# Mutating a nanobody against a Chloroflexus glutaredoxin domain protein

Target, a glutaredoxin domain-containing protein from Chloroflexus: MAWQLTLYSAADCDDTAQTRALLHERQIVFHEHSIDHDPVAEQFVVFINGGYRSTPTLVFAAGRFKLVVTEPTEAELETALQIAAGLPPAH

Starting nanobody, numbered sequentially: QVQLVESVGGLVQPGDSLRLSCAASGPGFSLLAFAWFRQVPGKEREFVSHINSAGRIRYADSVEGRFTISRDSAKRTVYLQMNTLAPEDTAAYYCAAPYQIEIGNFRLILDISWGQGTLVTVSS

A model of the two together, with the target as the first chain:
Amino acid sequence: MAWQLTLYSAADCDDTAQTRALLHERQIVFHEHSIDHDPVAEQFVVFINGGYRSTPTLVFAAGRFKLVVTEPTEAELETALQIAAGLPPAH
Amino acid sequence: QVQLVESVGGLVQPGDSLRLSCAASGPGFSLLAFAWFRQVPGKEREFVSHINSAGRIRYADSVEGRFTISRDSAKRTVYLQMNTLAPEDTAAYYCAAPYQIEIGNFRLILDISWGQGTLVTVSS
């Protein structure tokens, strides 16, 4: 696999629970990073979401590339997986 | 890789205005989103403003109506116009390029870039 996935989450977010379940169903390996009580993670999520504290936020990292999708639908998750598979690996 | 350099900040009085600029070097300026953040020493960095590649703008509630973000593609520069400054606006201000390409709900980030920060002091 040429990428690593981080799921940025919050405890009281139903969309996060749904996204987590989809990732588990698809047997996708990911690291979960709660933004609750983590100001660095929270600022990153706000940073890439244009000022909004939006969860779930998925970050696919491959080398110097990051693909970000926020509050994805199932179709958007599939699209993200396809795009991430095409990202160049770390050099 | 985009490199960001902020203008020199300053010491101003309450009620004054100050304009910060952030010069961006590197390819793809028109595809970039830009943000301003600020940090009071000993406190967490906080969001100030964001402008995406299409010109959509957002402000933190604490600055909306007083601060204006803008971009100039010809000069490859992002600006933060700060009006009606108050002592609570005292902070180090950072410009940032949070994402490179936005297509629908997808954002591709090649290099997340931050400026070095510039101090704005509003006397009390």

All structures and outcomes here are computed rather than measured, so real binding may differ.

## Round 1

Q: What's the verdict on R58V+A96I+A97H, with the starting binder as the reference?

A: Unfavorable: much weaker predicted binding. Binder R58 lies against target G51 and Y52, and binder A96 against target F47, while A97 has no steady contact. The variant cannot be placed reliably, perhaps because valine lacks arginine's reach or the enlarged residues crowd the base of CDR3.

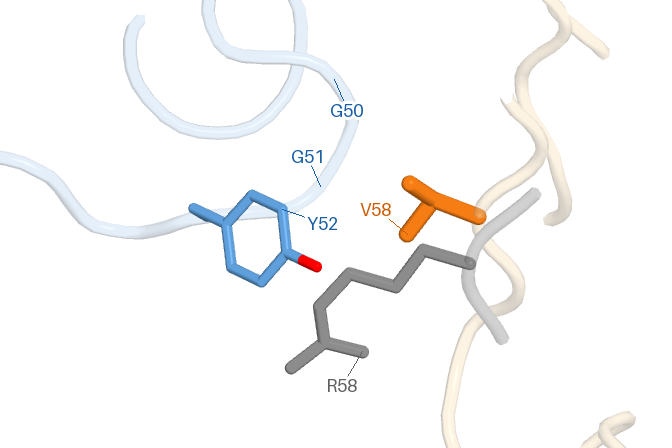
R58V near target G50, G51 and Y52, with the old side chain gray, the new one orange and the target blue. These views use one predicted model apiece and draw its polar contacts as dashes; the description keeps to bonds found in a majority of the models.

## Round 2

Q: Does Y99L+N105Q+I112E bind more tightly or more loosely than the reference?

A: Far more loosely, by prediction, with no dependable pose. Binder Y99 only grazes the target, but N105 hydrogen-bonds to target T70 and E76, and I112 rests on target F47. A charge beside that aromatic ring is one plausible cost.

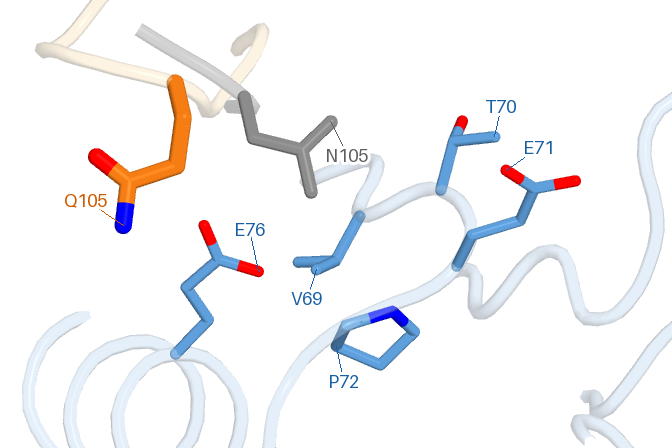
N105Q beside target V69, T70 and E76.

## Round 3

Q: Should I worry about Y99H+R107V+L108N?

A: Yes, binding is predicted to worsen sharply, and no clear complex emerges. Binder R107 hydrogen-bonds to target I48, N49 and T70, which a valine side chain cannot do, and L108 contacts target F65. No single mutation can be blamed.

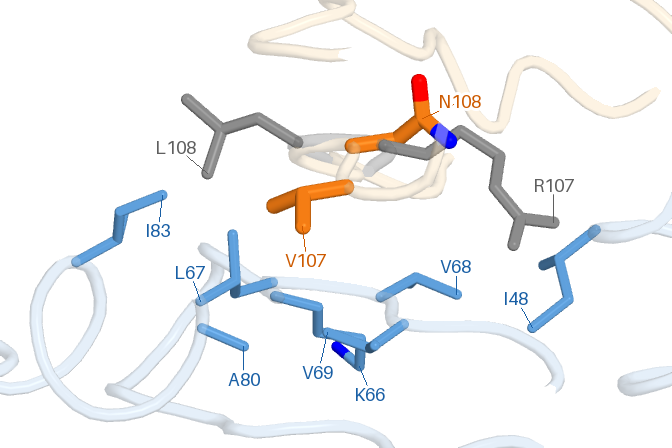
R107V+L108N near target I48, K66, L67 and V68.

## Round 4

Q: Can A97W+N105L+I112Y out-bind the reference?

A: No, it is predicted to fall far short. Leucine cannot reproduce binder N105's hydrogen bonds to target T70 and E76, and two new aromatic rings may crowd CDR3. Without a trustworthy pose, both explanations remain guesses.

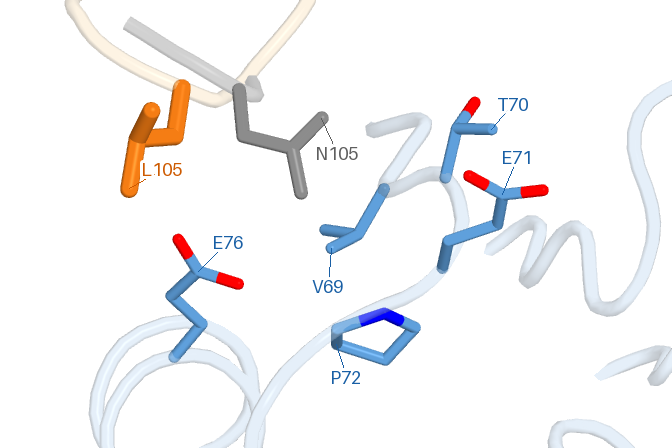
N105L beside target V69, T70 and E76.

## Round 5

Q: What is the expected binding outcome of R107M+L110G?

A: Likely improved, and this becomes the reference. Binder M107 keeps the backbone pairing with target V68 but loses arginine's other hydrogen bonds. G110 gives up most of leucine's contact with target R64 and F65. Binder F37 and W114 gain contact with target Q43, though so many losses leave the improvement poorly explained. Glycine may let the loop bend more comfortably.

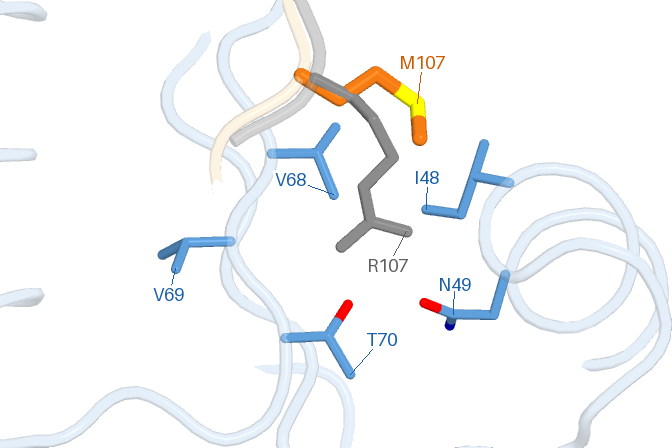
R107M among target I48, N49, V68 and T70.

## Round 6

Q: Does F106N+L108T+I112L disrupt association with the target?

A: Yes, predicted association is severely disrupted, leaving no reliable pose. Binder F106 nestles against target V69, E76, T79, A80 and I83, a largely nonpolar patch that asparagine probably fills poorly. Binder L108 makes only light contact, while changing I112 could disturb the fit against target F44 and F47.

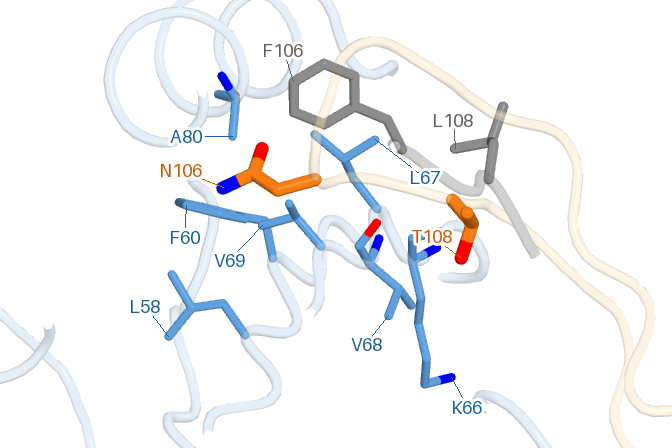
F106N+L108T overlaid on the earlier pose, near target L67, V69 and A80.

## Round 7

Q: What's the verdict on A97P+D111L?

A: Unfavorable: much weaker predicted binding, with no settled placement. Leucine cannot form binder D111's salt bridge to target K66. Proline may also distort the backbone where binder A97 brushes target F47.

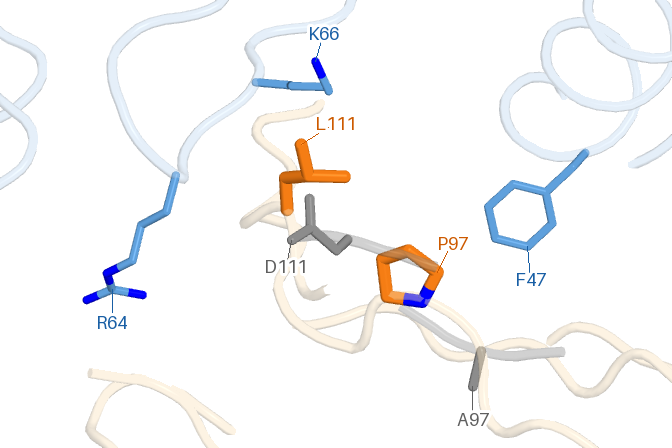
A97P+D111L with target F47, R64 and K66.

## Round 8

Q: Does H50S+P98I+L108N bind more tightly or more loosely than the reference?

A: More tightly, by prediction, so all three mutations carry forward. Binder S50 hydrogen-bonds to the backbone of target G50, where histidine simply rested. I98, like proline, contacts target F47. N108 replaces a glancing contact, lying against target F65 and bonding to the K66 backbone. Binder Q100 also gains a hydrogen bond to target I48. This round cannot apportion the credit.

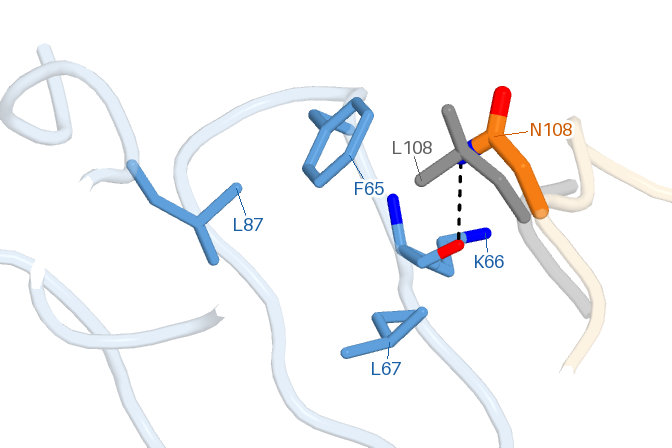
L108N beside target F65, K66 and L67.

## Round 9

Q: Should I worry about A96L+D111E?

A: Yes, predicted binding worsens greatly and the pose becomes uncertain. Binder A96 sits against target F47, where leucine may not fit. Binder D111 forms salt bridges with target R64 and K66, and glutamate's extra length may misplace that charge.

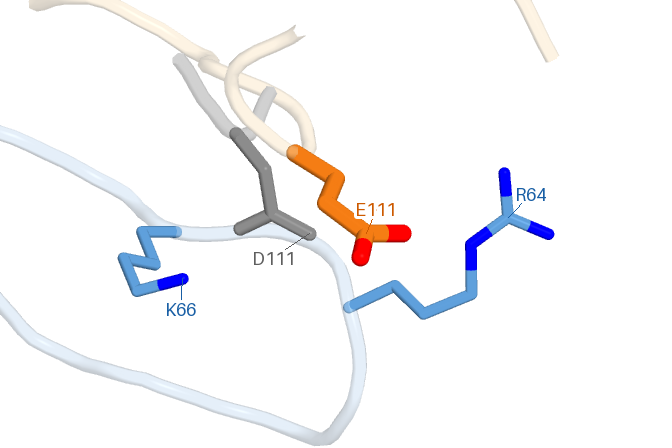
D111E with target R64 and K66.

## Round 10

Q: Can F34W+R58F out-bind the reference?

A: No, it is expected to fall far short. Binder R58 spans target G50, G51 and Y52 and hydrogen-bonds to the G51 backbone, whereas phenylalanine reaches only G50. Hydrogen bonds from binder S50 and Q100 vanish too. Binder position 34 skims target F47 either way, making R58F the likelier cause.

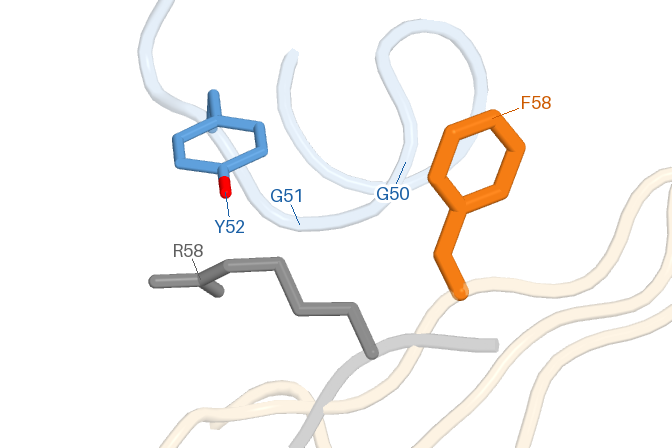
R58F beside target G50, G51 and Y52.

## Round 11

Q: What is the expected binding outcome of A33G+F34L+I109Q?

A: Likely much impaired, with no credible pose. Binder A33 and F34 hardly reach the target, but I109 tucks among target F44, I48, K66 and V68. Polar glutamine probably suits this mostly hydrophobic site poorly.

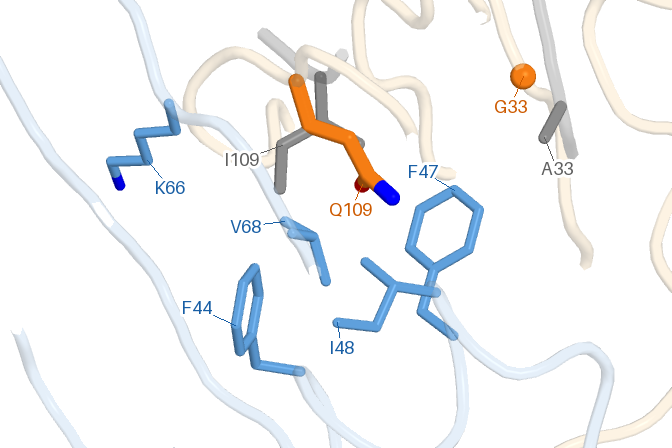
A33G+I109Q near target F44, F47, I48 and V68.

## Round 12

Q: Does A35N+I109T+D111H disrupt association with the target?

A: Yes, heavily in the prediction, which gives no firm placement. Binder A35, against target F47, and I109, against target F44 and V68, both turn polar at nonpolar contacts. Binder D111 also loses the charge that pairs with target R64 and K66. Any of these could contribute.

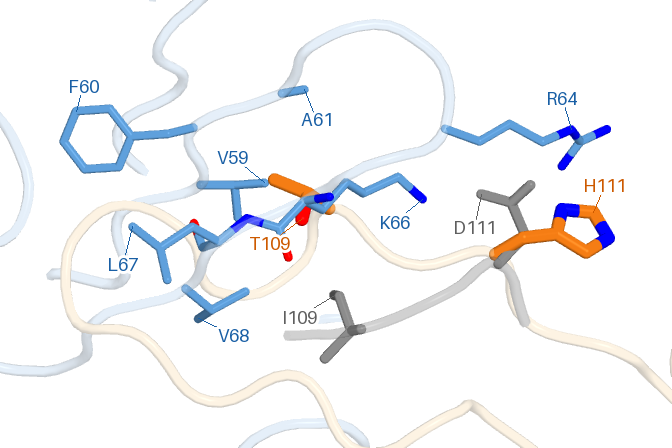
I109T+D111H overlaid on the earlier pose, near target R64, K66 and V68.

## Round 13

Q: What's the verdict on S50A+M107E?

A: Unfavorable: far weaker predicted binding and an unresolved pose. Alanine lacks the hydroxyl linking binder S50 to target G50. Glutamate brings a negative charge to where binder M107 meets target I48 and V68, probably an unwelcoming setting.

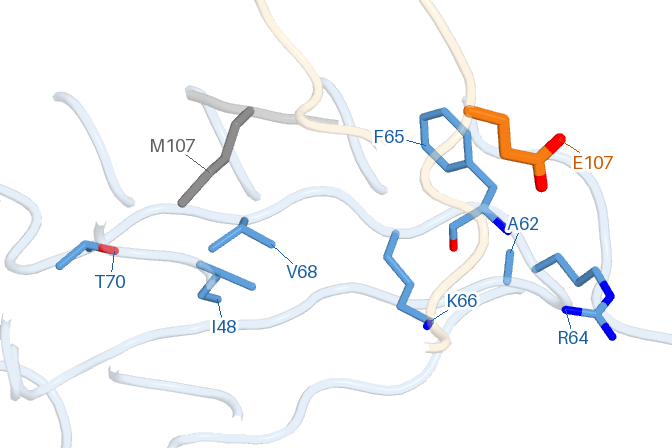
M107E overlaid on the earlier pose, near target I48, V68 and T70.

## Round 14

Q: Does F34N+F106L+I109T bind more tightly or more loosely than the reference?

A: Much more loosely, as modelled. Binder L106 loses phenylalanine's contacts with target E76 and T79. T109 keeps its backbone bond to target K66 but lets go of F44, I48 and V68. Binder position 34 stays peripheral, and S50 and Q100 lose their hydrogen bonds. The smaller side chains at 106 and 109 seem to underfill their sites.

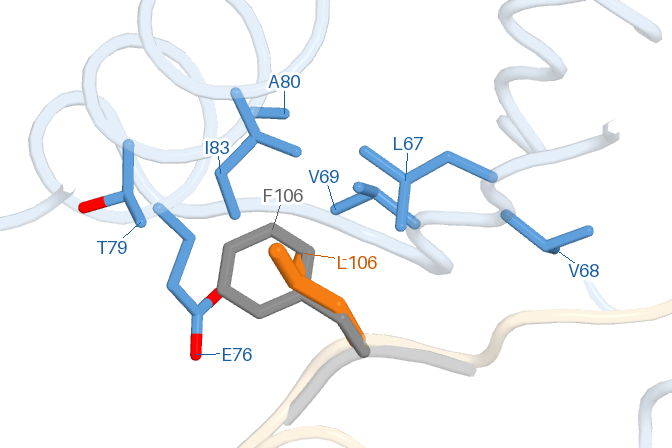
F106L among target L67, V69, E76, T79 and A80.

## Round 15

Q: Should I worry about S50H+M107R+N108L?

A: No, predicted binding improves, and this becomes the reference. Binder H50 hydrogen-bonds to the target F47 backbone, R107 regains its bonds to target I48, N49 and T70, and L108 trades target F65 and K66 for L67. All three restore starting residues, suggesting that the earlier gains owed more to L110G and P98I.

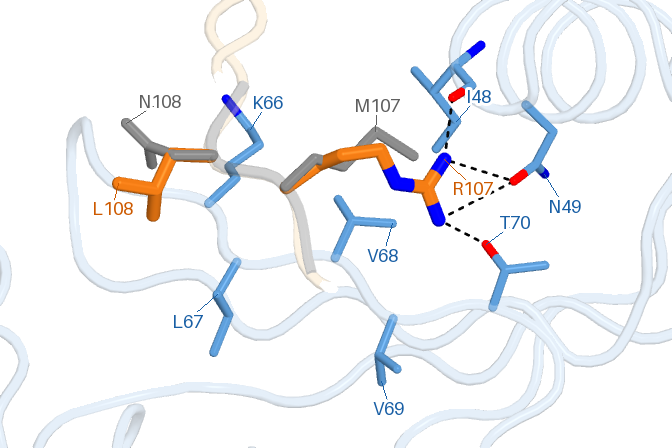
M107R+N108L with target I48, N49, L67 and T70.

## Round 16

Q: Can F34L+F106R+L108K out-bind the reference?

A: No, its predicted binding falls short. Binder R106 contacts target L67, V69 and I83 but loses E76, T79 and A80. K108 leaves target L67 and merely grazes K66, while binder position 34 remains marginal. Charged residues probably match these largely nonpolar surfaces less well.

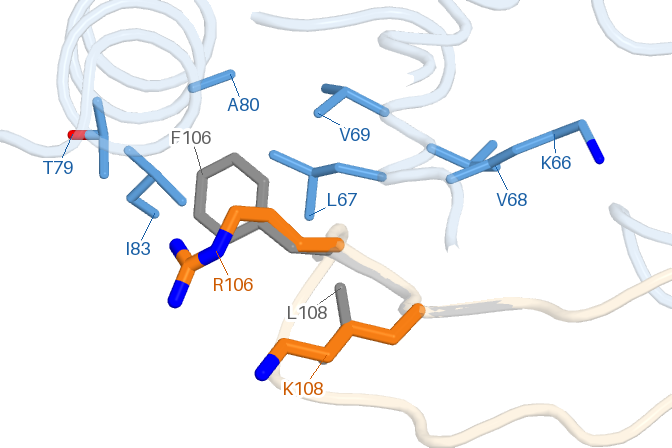
F106R+L108K near target K66, L67, V69 and I83.

## Round 17

Q: What is the expected binding outcome of A33V+H50F?

A: Likely comparable, so the reference stays. Binder F50 still covers target F47 and G50 without histidine's hydrogen bond, suggesting that this bond is dispensable. Binder position 33 remains at the fringe, and L108 gains contact with target F65.

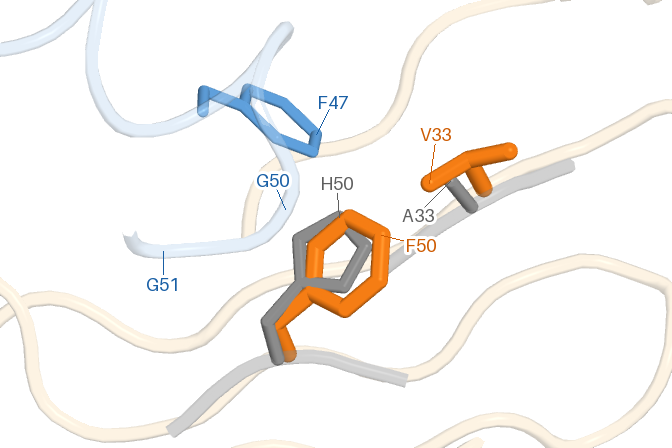
A33V+H50F beside target F47, G50 and G51.

## Round 18

Q: Does A35P+L108S disrupt association with the target?

A: Yes, modelled association suffers badly, with no convincing pose. Proline may deform the strand holding binder A35 against target F47, and serine offers little to replace binder L108's contact with target L67.

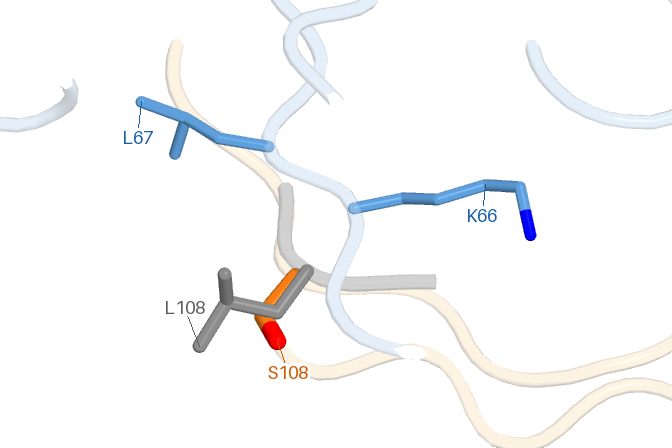
L108S beside target K66 and L67.

## What the target favors

The best design comes from round 15: QVQLVESVGGLVQPGDSLRLSCAASGPGFSLLAFAWFRQVPGKEREFVSHINSAGRIRYADSVEGRFTISRDSAKRTVYLQMNTLAPEDTAAYYCAAIYQIEIGNFRLIGDISWGQGTLVTVSS

It differs from the start only by P98I+L110G, yet is predicted to bind far better. Neither mutation is tested alone.

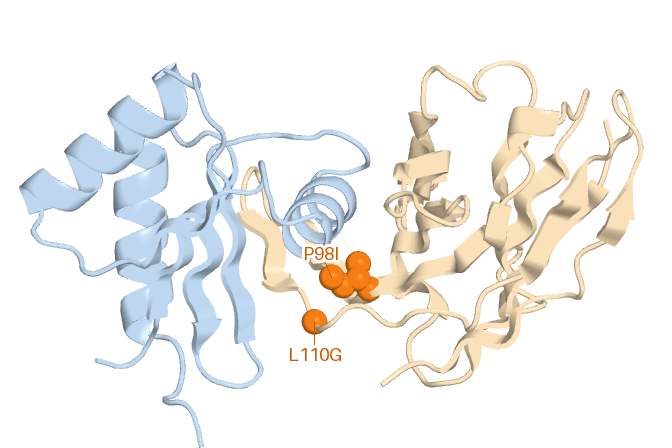
The final complex, with the target pale blue, the binder pale orange and the changes P98I+L110G as orange spheres.

The predictions favor a nonpolar enclosure for target F47, built from binder F37, I98, I112 and the small A35 and A96. They also favor substantial hydrophobic side chains at binder 106 and 109, backbone pairing from 107 and 109 to target V68 and K66, and apparently glycine at binder 110.

The preferred polar contacts run from binder R58 to target G51 and Y52, from N105 to target T70 and E76, and from D111 to target K66. Binder positions 50, 107 and 108 allow some choice: histidine, arginine and leucine do best together, but serine, methionine and asparagine are tolerated, as is phenylalanine at 50.

Because mutations come in groups, the cautions are inferences. The predictions discourage shrinking binder 106 or 109 or making them polar, placing negative charge at 107 or 112, adding bulk or proline at 35, 96 or 97, and replacing R58, N105 or D111.